Interviewer: The target is aureocin, a bacteriocin from an unclassified Streptomyces: MLLHGNGLLRGALKLRLFSEEQEKMAWLKLAYALIKAGAKYGTKFSKWVWANKSTIMKWSSAGYTVAEIVLFIARAIGAA

The starting antibody Fv, with its heavy chain (HC) and light chain (LC) each numbered sequentially, is: VH: EVQLVESGGGLVQPGGSLRLSCAASGYTLDGYDTNWVRQAPGKGLEWMGWINSNPSITIYADSVKGRFTFSLDTSKSTAYLQMNSLRAEDTAVYYCARGETGLGPLYWGQGTLVTVSS VL: DIQMTQSPSSLSASVGDRVTITCKASQNVDDDLAWYQQKPGKAPKALIYSASTLQSGVPYRFSGSGSGTDFTLTISSLQPEDFATYYCQQYDPTSSTFGQGTKVEIK

This is the structural model for those sequences.
Amino acid sequence: MLLHGNGLLRGALKLRLFSEEQEKMAWLKLAYALIKAGAKYGTKFSKWVWANKSTIMKWSSAGYTVAEIVLFIARAIGAA
Amino acid sequence: EVQLVESGGGLVQPGGSLRLSCAASGYTLDGYDTNWVRQAPGKGLEWMGWINSNPSITIYADSVKGRFTFSLDTSKSTAYLQMNSLRAEDTAVYYCARGETGLGPLYWGQGTLVTVSS
Amino acid sequence: DIQMTQSPSSLSASVGDRVTITCKASQNVDDDLAWYQQKPGKAPKALIYSASTLQSGVPYRFSGSGSGTDFTLTISSLQPEDFATYYCQQYDPTSSTFGQGTKVEIK
């Protein structure tokens, strides 16, 4: 079997793990940018960011700016 | 008042191991990035990475990946730096520092010296 | 990695002088830049974060400006306690780099 005798499965796993690492780093950078921009809203804001990755990534993919996403989060936590 | 105090530095032979402690007071560790930064004698500052327990994230600088491990014991308000396979170029003052998310390390300990020498 | 280059590497100045230190990033870092003061035998002390926001307890003679790649720390009237080494840092949670430092000495 070609898959048993070579590194194709190991190579595909390495590519998937690399892509997952890049996604984690991109998420971390976005989360930090949001928390920095929303610092005046305190820990309620930062906790919401960490709890709501999928919603935030959806907004980011839709093209909303960091400033716009900060306002969305502030409303979601009852601060604006 | 926020305070961080490093301890556990000393003289160690090349290839040896050492664990540093960072005792935090005036705040709880969870929710903050505990950074490690080192400074070789007469040199500039080198960022080593950080650890946070909530969210559970650990980031290492490339220069220390694989040899150094960060950990936390939040019940003791203490961060740890485990250093293995030490080399002469690891000789430095080691600082821990509290990072606000997105703002970098704003509160620093006074440092502990690690000397790696035969 | 993002490289941070400070200028000058050292300078001599008198009490009362206006001092300017620059920091250049090898790529855009937005306003994710901090400034630190370090005296011999002491830990670094944060002065400025987010390029221009003064840390609590830092005298108003310190100010920061810039965004993107070019940043400046200004001391408007140098005081005797300001003789120290100054570092910039770009802070990205996945990777962070300090500048090489600028030593400010008494003339």

How does it sit?

Designer: Against a helical face. Target Tyr32 hydrogen-bonds to HC Asp33 and is surrounded by HC Trp50, HC Thr101 and LC Pro93. HC Ile59 and LC Thr94 cover target Met25 and Leu28, while LC Asp31 and Asp32 form salt bridges with target Lys36. All structures and outcomes here are computed, not measured, and real binding may differ.

Interviewer: HC Asp33, in CDR-H1, both hydrogen-bonds to and rests against target Tyr32. After HC D33I, does the binder bind more or less avidly?

Designer: Less avidly, the prediction suggests, and the variant has no reliable placement. Isoleucine cannot make that side-chain hydrogen bond, which may contribute.

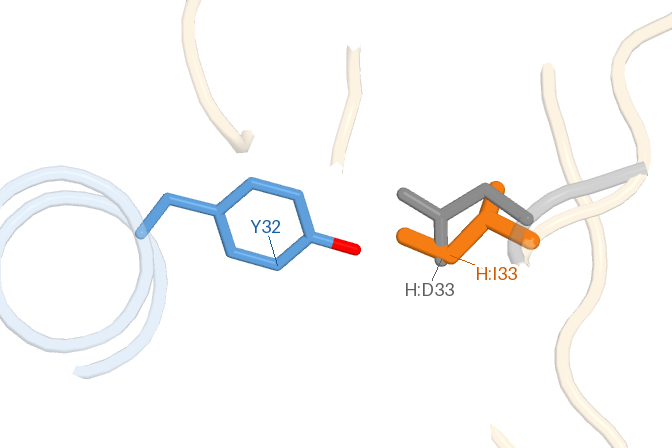
HC D33I near target Tyr32, with the variant laid onto the earlier pose (old side chain gray, new orange, target residues blue). Each close-up shows one of several predicted models, with close polar atoms joined by dashes; the description keeps to bonds found in a majority of the models.

Interviewer: HC Asn54, in CDR-H2, has no lasting target contact. Would HC N54D be a stronger or weaker candidate?

Designer: Stronger, as modelled, so it becomes the working design. The aspartate only grazes target Trp50 and Ala51, which explains little, though negative charge may suit this lysine-rich face.

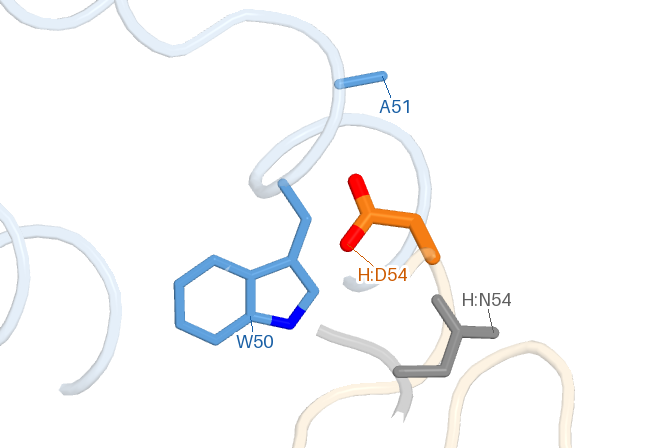
HC N54D with target Trp50 and Ala51.

Interviewer: Nearby HC Ser56 just brushes target Trp50. How does HC S56P change affinity?

Designer: Predicted affinity is about unchanged, so serine stays. Proline makes no lasting contact, suggesting that light touch is dispensable.

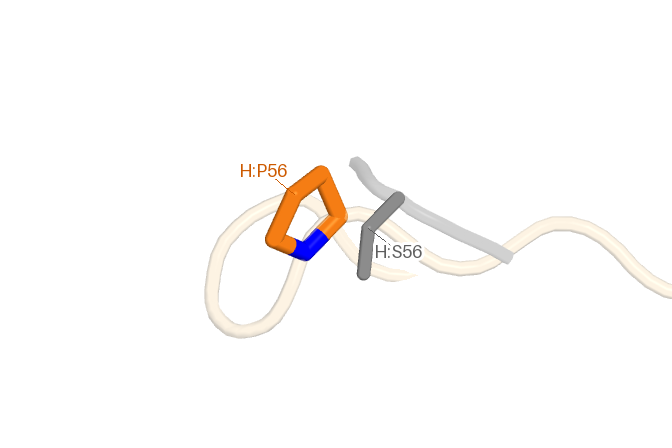
HC S56P, with the old binder laid onto the new pose and no target residue close enough to draw.

Interviewer: HC Thr58 grazes target Lys24, and LC Asp32 pairs with target Lys36. LC Tyr91 brushes target Tyr32, and LC Pro93 rests on it. My budget covers only improvements. Does HC T58S + LC D32Y + LC Y91V + LC P93E qualify?

Designer: It doesn't; predicted binding drops sharply, and no dependable pose emerges. Removing a salt bridge while putting charge beside an aromatic ring could be costly, but no single substitution can be blamed.

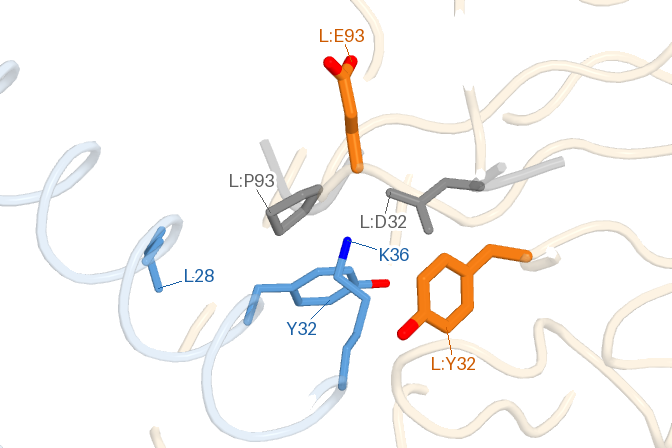
LC D32Y and LC P93E with target Leu28, Tyr32 and Lys36.

Interviewer: HC Ile57, in CDR-H2, lies against target Leu28 and Trp50. How does HC I57F alter recognition?

Designer: Modelled recognition is much the same, so isoleucine stays. The ring keeps both contacts and also reaches target Lys24. Either hydrophobic side chain apparently serves.

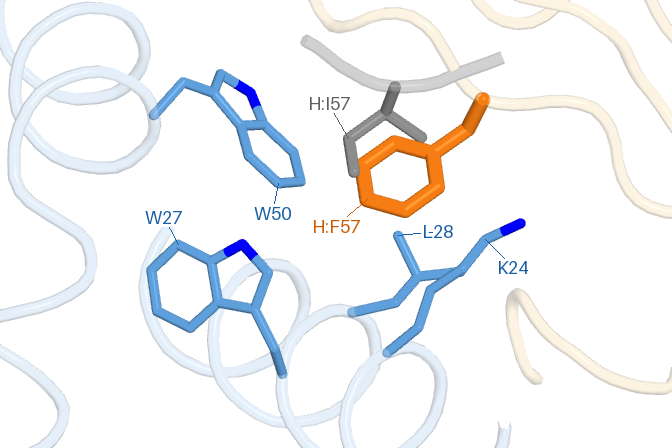
HC I57F with target Lys24, Trp27, Leu28 and Trp50.

Interviewer: The backbone of HC Gly31 hydrogen-bonds to target Ser46. In CDR-H3, Thr101 touches target Tyr32 and Ile35, while Gly99 and Leu103 currently lack steady contacts. Does HC G31N + G99S + T101Q + L103F hurt binding?

Designer: No, it is predicted to help, and all four join the working design. HC Gln101 keeps threonine's contacts and reaches target Trp50, hydrogen-bonding to it. HC Phe103 lies against target Lys36 and Ala39, while HC Ser99 stays out of contact. Target Lys47 gains a hydrogen bond from HC Asn31 and a salt bridge with HC Asp54. Longer reach plausibly helps, but the credit belongs to the group.

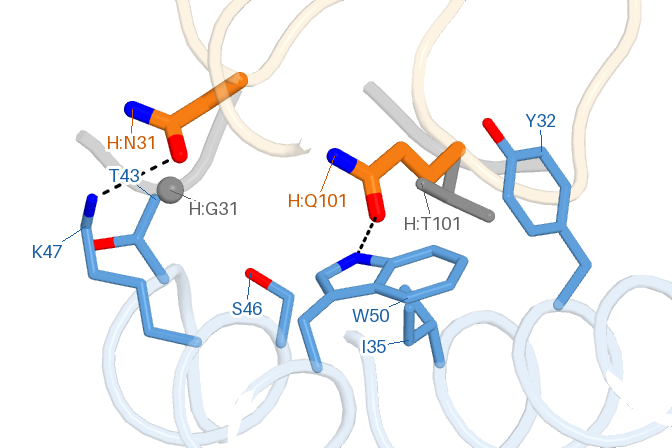
HC T101Q and G31N with target Tyr32, Ile35, Thr43, Ser46, Lys47 and Trp50.

Interviewer: HC Asp33 holds target Tyr32, HC Pro55 meets target Trp50, and HC Phe103 covers target Lys36 and Ala39. LC Thr94 spans target Met25, Leu28 and Lys29. After HC D33E + HC P55V + HC F103L + LC T94I, is binding more or less avid?

Designer: Far less avid, by prediction. HC Glu33 keeps the hydrogen bond without the packing, HC Val55 loses target Trp50, and HC Leu103 loses target Ala39. LC Ile94 adds target Tyr32 and HC Asn31 adds target Thr43, but HC Trp50 and LC Pro93 leave target Leu28, with the proline leaving Tyr32 too. The hydrophobic centre seems to loosen.

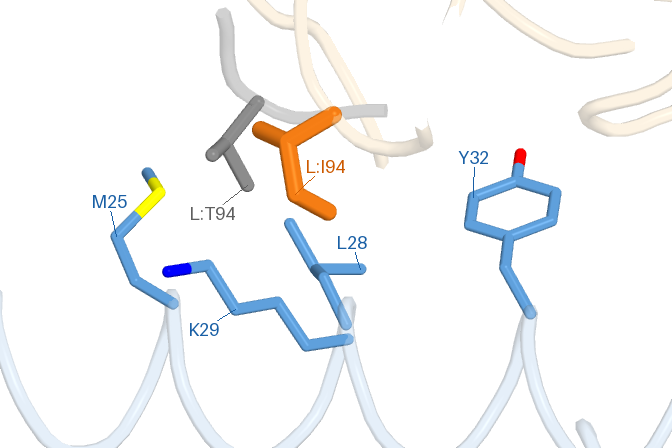
LC T94I with target Met25, Leu28, Lys29 and Tyr32.

Interviewer: Neither HC Ser56 nor HC Gly104, in CDR-H3, now touches the target steadily. Would HC S56P + G104P be a stronger or weaker candidate?

Designer: Stronger, the model suggests, and both enter the working design. Neither proline makes a lasting contact, so contacts don't explain it. Proline restricts the backbone and may stiffen a loop in a useful shape. S56P alone was neutral, hinting at G104P, but that was in an earlier design.

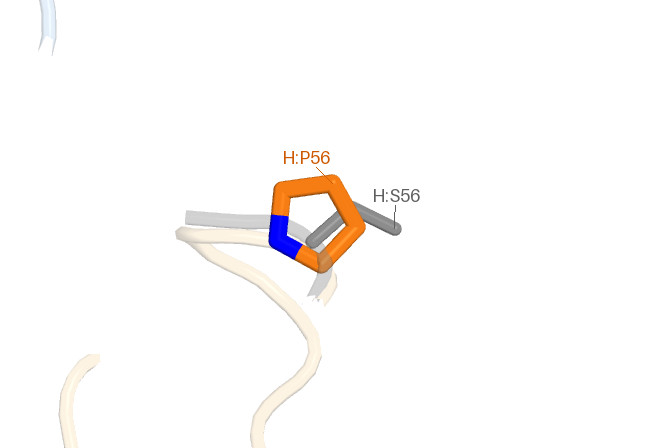
HC S56P, with no target residue close enough to draw.

Interviewer: HC Asp33 bonds to target Tyr32, and LC Pro93 rests on target Leu28 and Tyr32. HC Gly102 grazes target Tyr32 and Lys36, and LC Ser50 grazes the same lysine. How does HC D33E + HC G102D + LC S50A + LC P93S change affinity?

Designer: It probably lowers it greatly; the prediction finds no settled pose. Three substitutions border target Tyr32 and may spoil the fit there, though their effects can't be separated.

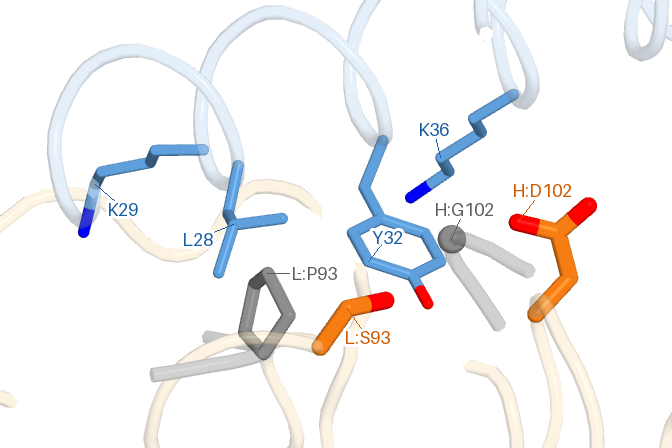
LC P93S and HC G102D with target Leu28, Lys29, Tyr32 and Lys36.

Interviewer: Take HC D33S alone, replacing the aspartate that bonds to and presses on target Tyr32. Does it earn a place in an improvements-only budget?

Designer: No, predicted binding goes down. Serine keeps the hydrogen bond but loses the packing. Considered with the isoleucine and glutamate variants, this suggests the site needs aspartate's particular combination of length and polarity, and perhaps its charge.

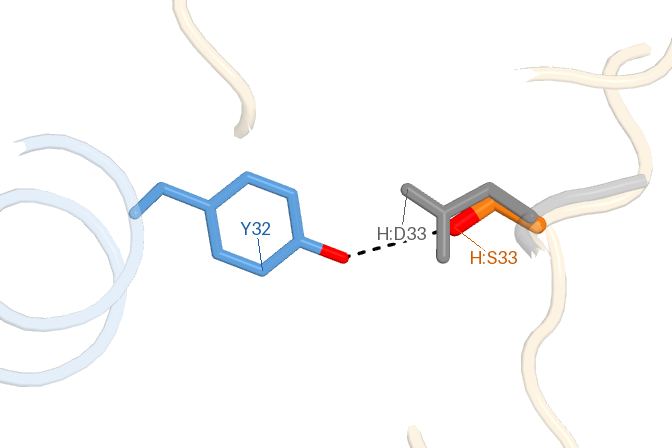
HC D33S with target Tyr32.

Interviewer: HC Gln101 lies against target Tyr32 and Ile35 and hydrogen-bonds to target Trp50. How does HC Q101I alter recognition?

Designer: Recognition worsens in the model, so glutamine stays. Isoleucine keeps both packing contacts but has no amide for the tryptophan, and that missing bond is the likely cost.

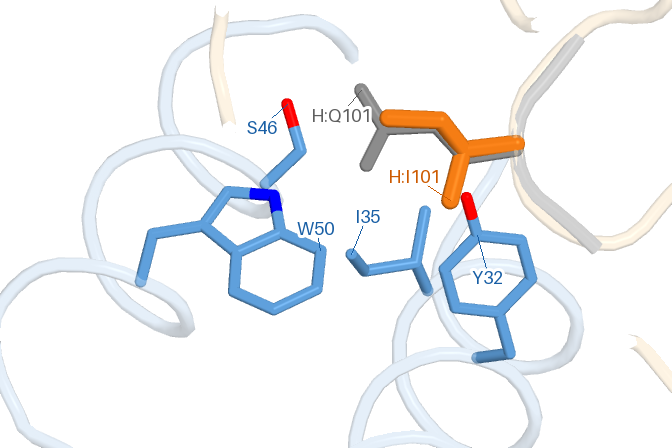
HC Q101I with target Tyr32, Ile35, Ser46 and Trp50.

Interviewer: LC Asp32, in CDR-L1, forms a salt bridge with target Lys36. Does LC D32L hurt binding?

Designer: No, predicted binding is essentially unchanged, and it isn't adopted. Leucine rests against the lysine instead. Lysine has a long hydrocarbon stem, so packing may compensate, and LC Asp31 still offers a charge nearby.

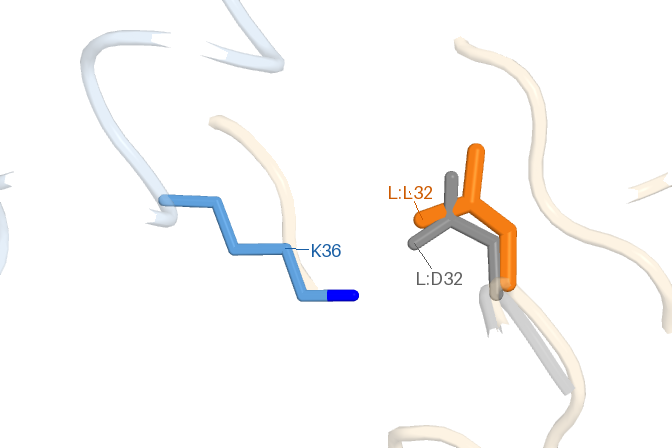
LC D32L with target Lys36.

Interviewer: HC Tyr32, HC Ser99 and LC Thr53 have no steady target contacts, whereas HC Gln101 engages target Tyr32, Ile35 and Trp50. After HC Y32A + HC S99D + HC Q101G + LC T53K, is binding more or less avid?

Designer: Much less avid, it is predicted. HC Gly101 loses the hydrogen bond and only skims target Tyr32 and Ile35, while HC Trp50 and LC Pro93 come away from target Leu28. The other three still make no steady contact. Losing glutamine probably contributes, but they could also disturb the loops.

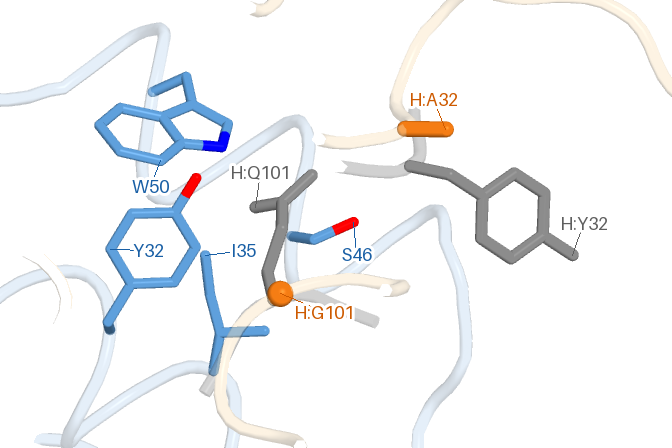
HC Q101G and Y32A with target Tyr32, Ile35, Ser46 and Trp50.

Interviewer: HC Asn31, in CDR-H1, hydrogen-bonds to target Lys47. Would HC N31S be a stronger or weaker candidate?

Designer: Neither; it is modelled as about equivalent, so asparagine stays. The shorter serine only brushes the lysine. That bond seems to add little, perhaps because HC Asp54 also engages this residue.

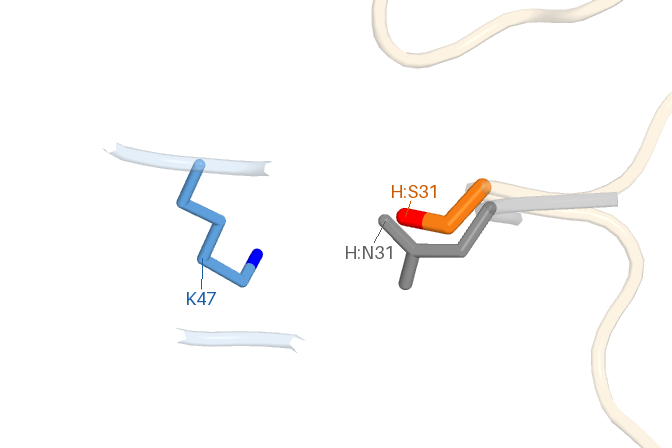
HC N31S with target Lys47.

Interviewer: Back at HC Gln101, which touches target Tyr32 and Ile35 and bonds to target Trp50, how does HC Q101A change affinity?

Designer: It is expected to lower it. Alanine retains both packing contacts and loses the hydrogen bond, just as isoleucine does. With a small and a larger nonpolar residue both falling short, the amide probably matters.

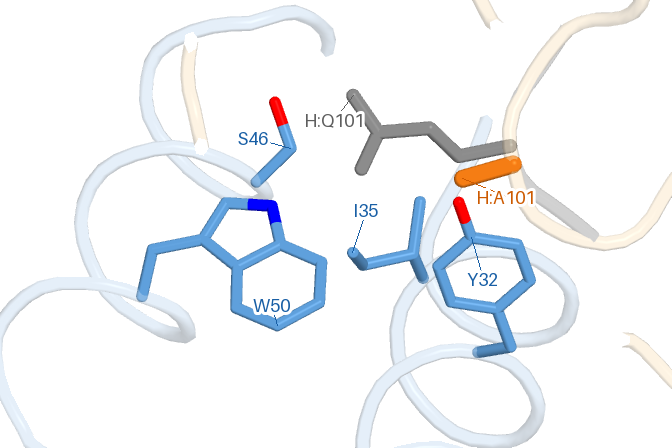
HC Q101A with target Tyr32, Ile35, Ser46 and Trp50.

Interviewer: LC Asp92, in CDR-L3, leans on target Lys29 and forms a salt bridge with it. If I fund only improvements, does LC D92S qualify?

Designer: It doesn't; predicted binding is flat, and aspartate stays. Serine hardly reaches the lysine. Water may compete for this charge pair, leaving it worth little.

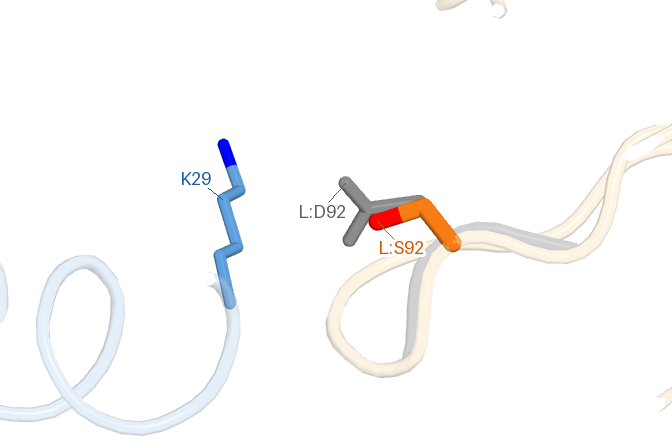
LC D92S with target Lys29.

Interviewer: Which design comes out best?

Designer: The one carrying HC G31N + N54D + S56P + G99S + T101Q + L103F + G104P, with LC unchanged. Its interface is confidently modelled, and its predicted binding is far better than at the start: VH: EVQLVESGGGLVQPGGSLRLSCAASGYTLDNYDTNWVRQAPGKGLEWMGWINSDPPITIYADSVKGRFTFSLDTSKSTAYLQMNSLRAEDTAVYYCARSEQGFPPLYWGQGTLVTVSS VL: DIQMTQSPSSLSASVGDRVTITCKASQNVDDDLAWYQQKPGKAPKALIYSASTLQSGVPYRFSGSGSGTDFTLTISSLQPEDFATYYCQQYDPTSSTFGQGTKVEIK

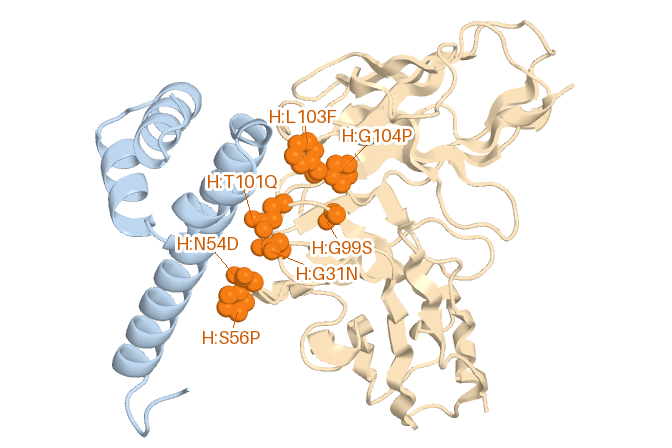
The final complex, with the target pale blue, the binder pale orange and side chains that differ from the start as orange spheres.

Interviewer: What does this target want from a binder?

Designer: The predictions favor a close fit around target Tyr32, with aspartate at HC 33 for bonding and packing, and glutamine at HC 101 to reach target Trp50. They favor preserving the cover over target Met25, Leu28 and Tyr32 from HC Trp50, HC Ile59, LC Pro93 and LC Thr94, although none is varied alone. Aspartate at HC 54, which ends up paired with target Lys47, is favored too. HC Phe103 and the prolines at HC 56 and 104 have support only in combination.

HC 31, HC 57, LC 32 and LC 92 each tolerate an alternative, so not every salt bridge or hydrogen bond looks essential. The predictions argue against replacing HC Asp33, putting a nonpolar residue at HC 101, or making combined changes that loosen the packing around target Leu28 and Tyr32.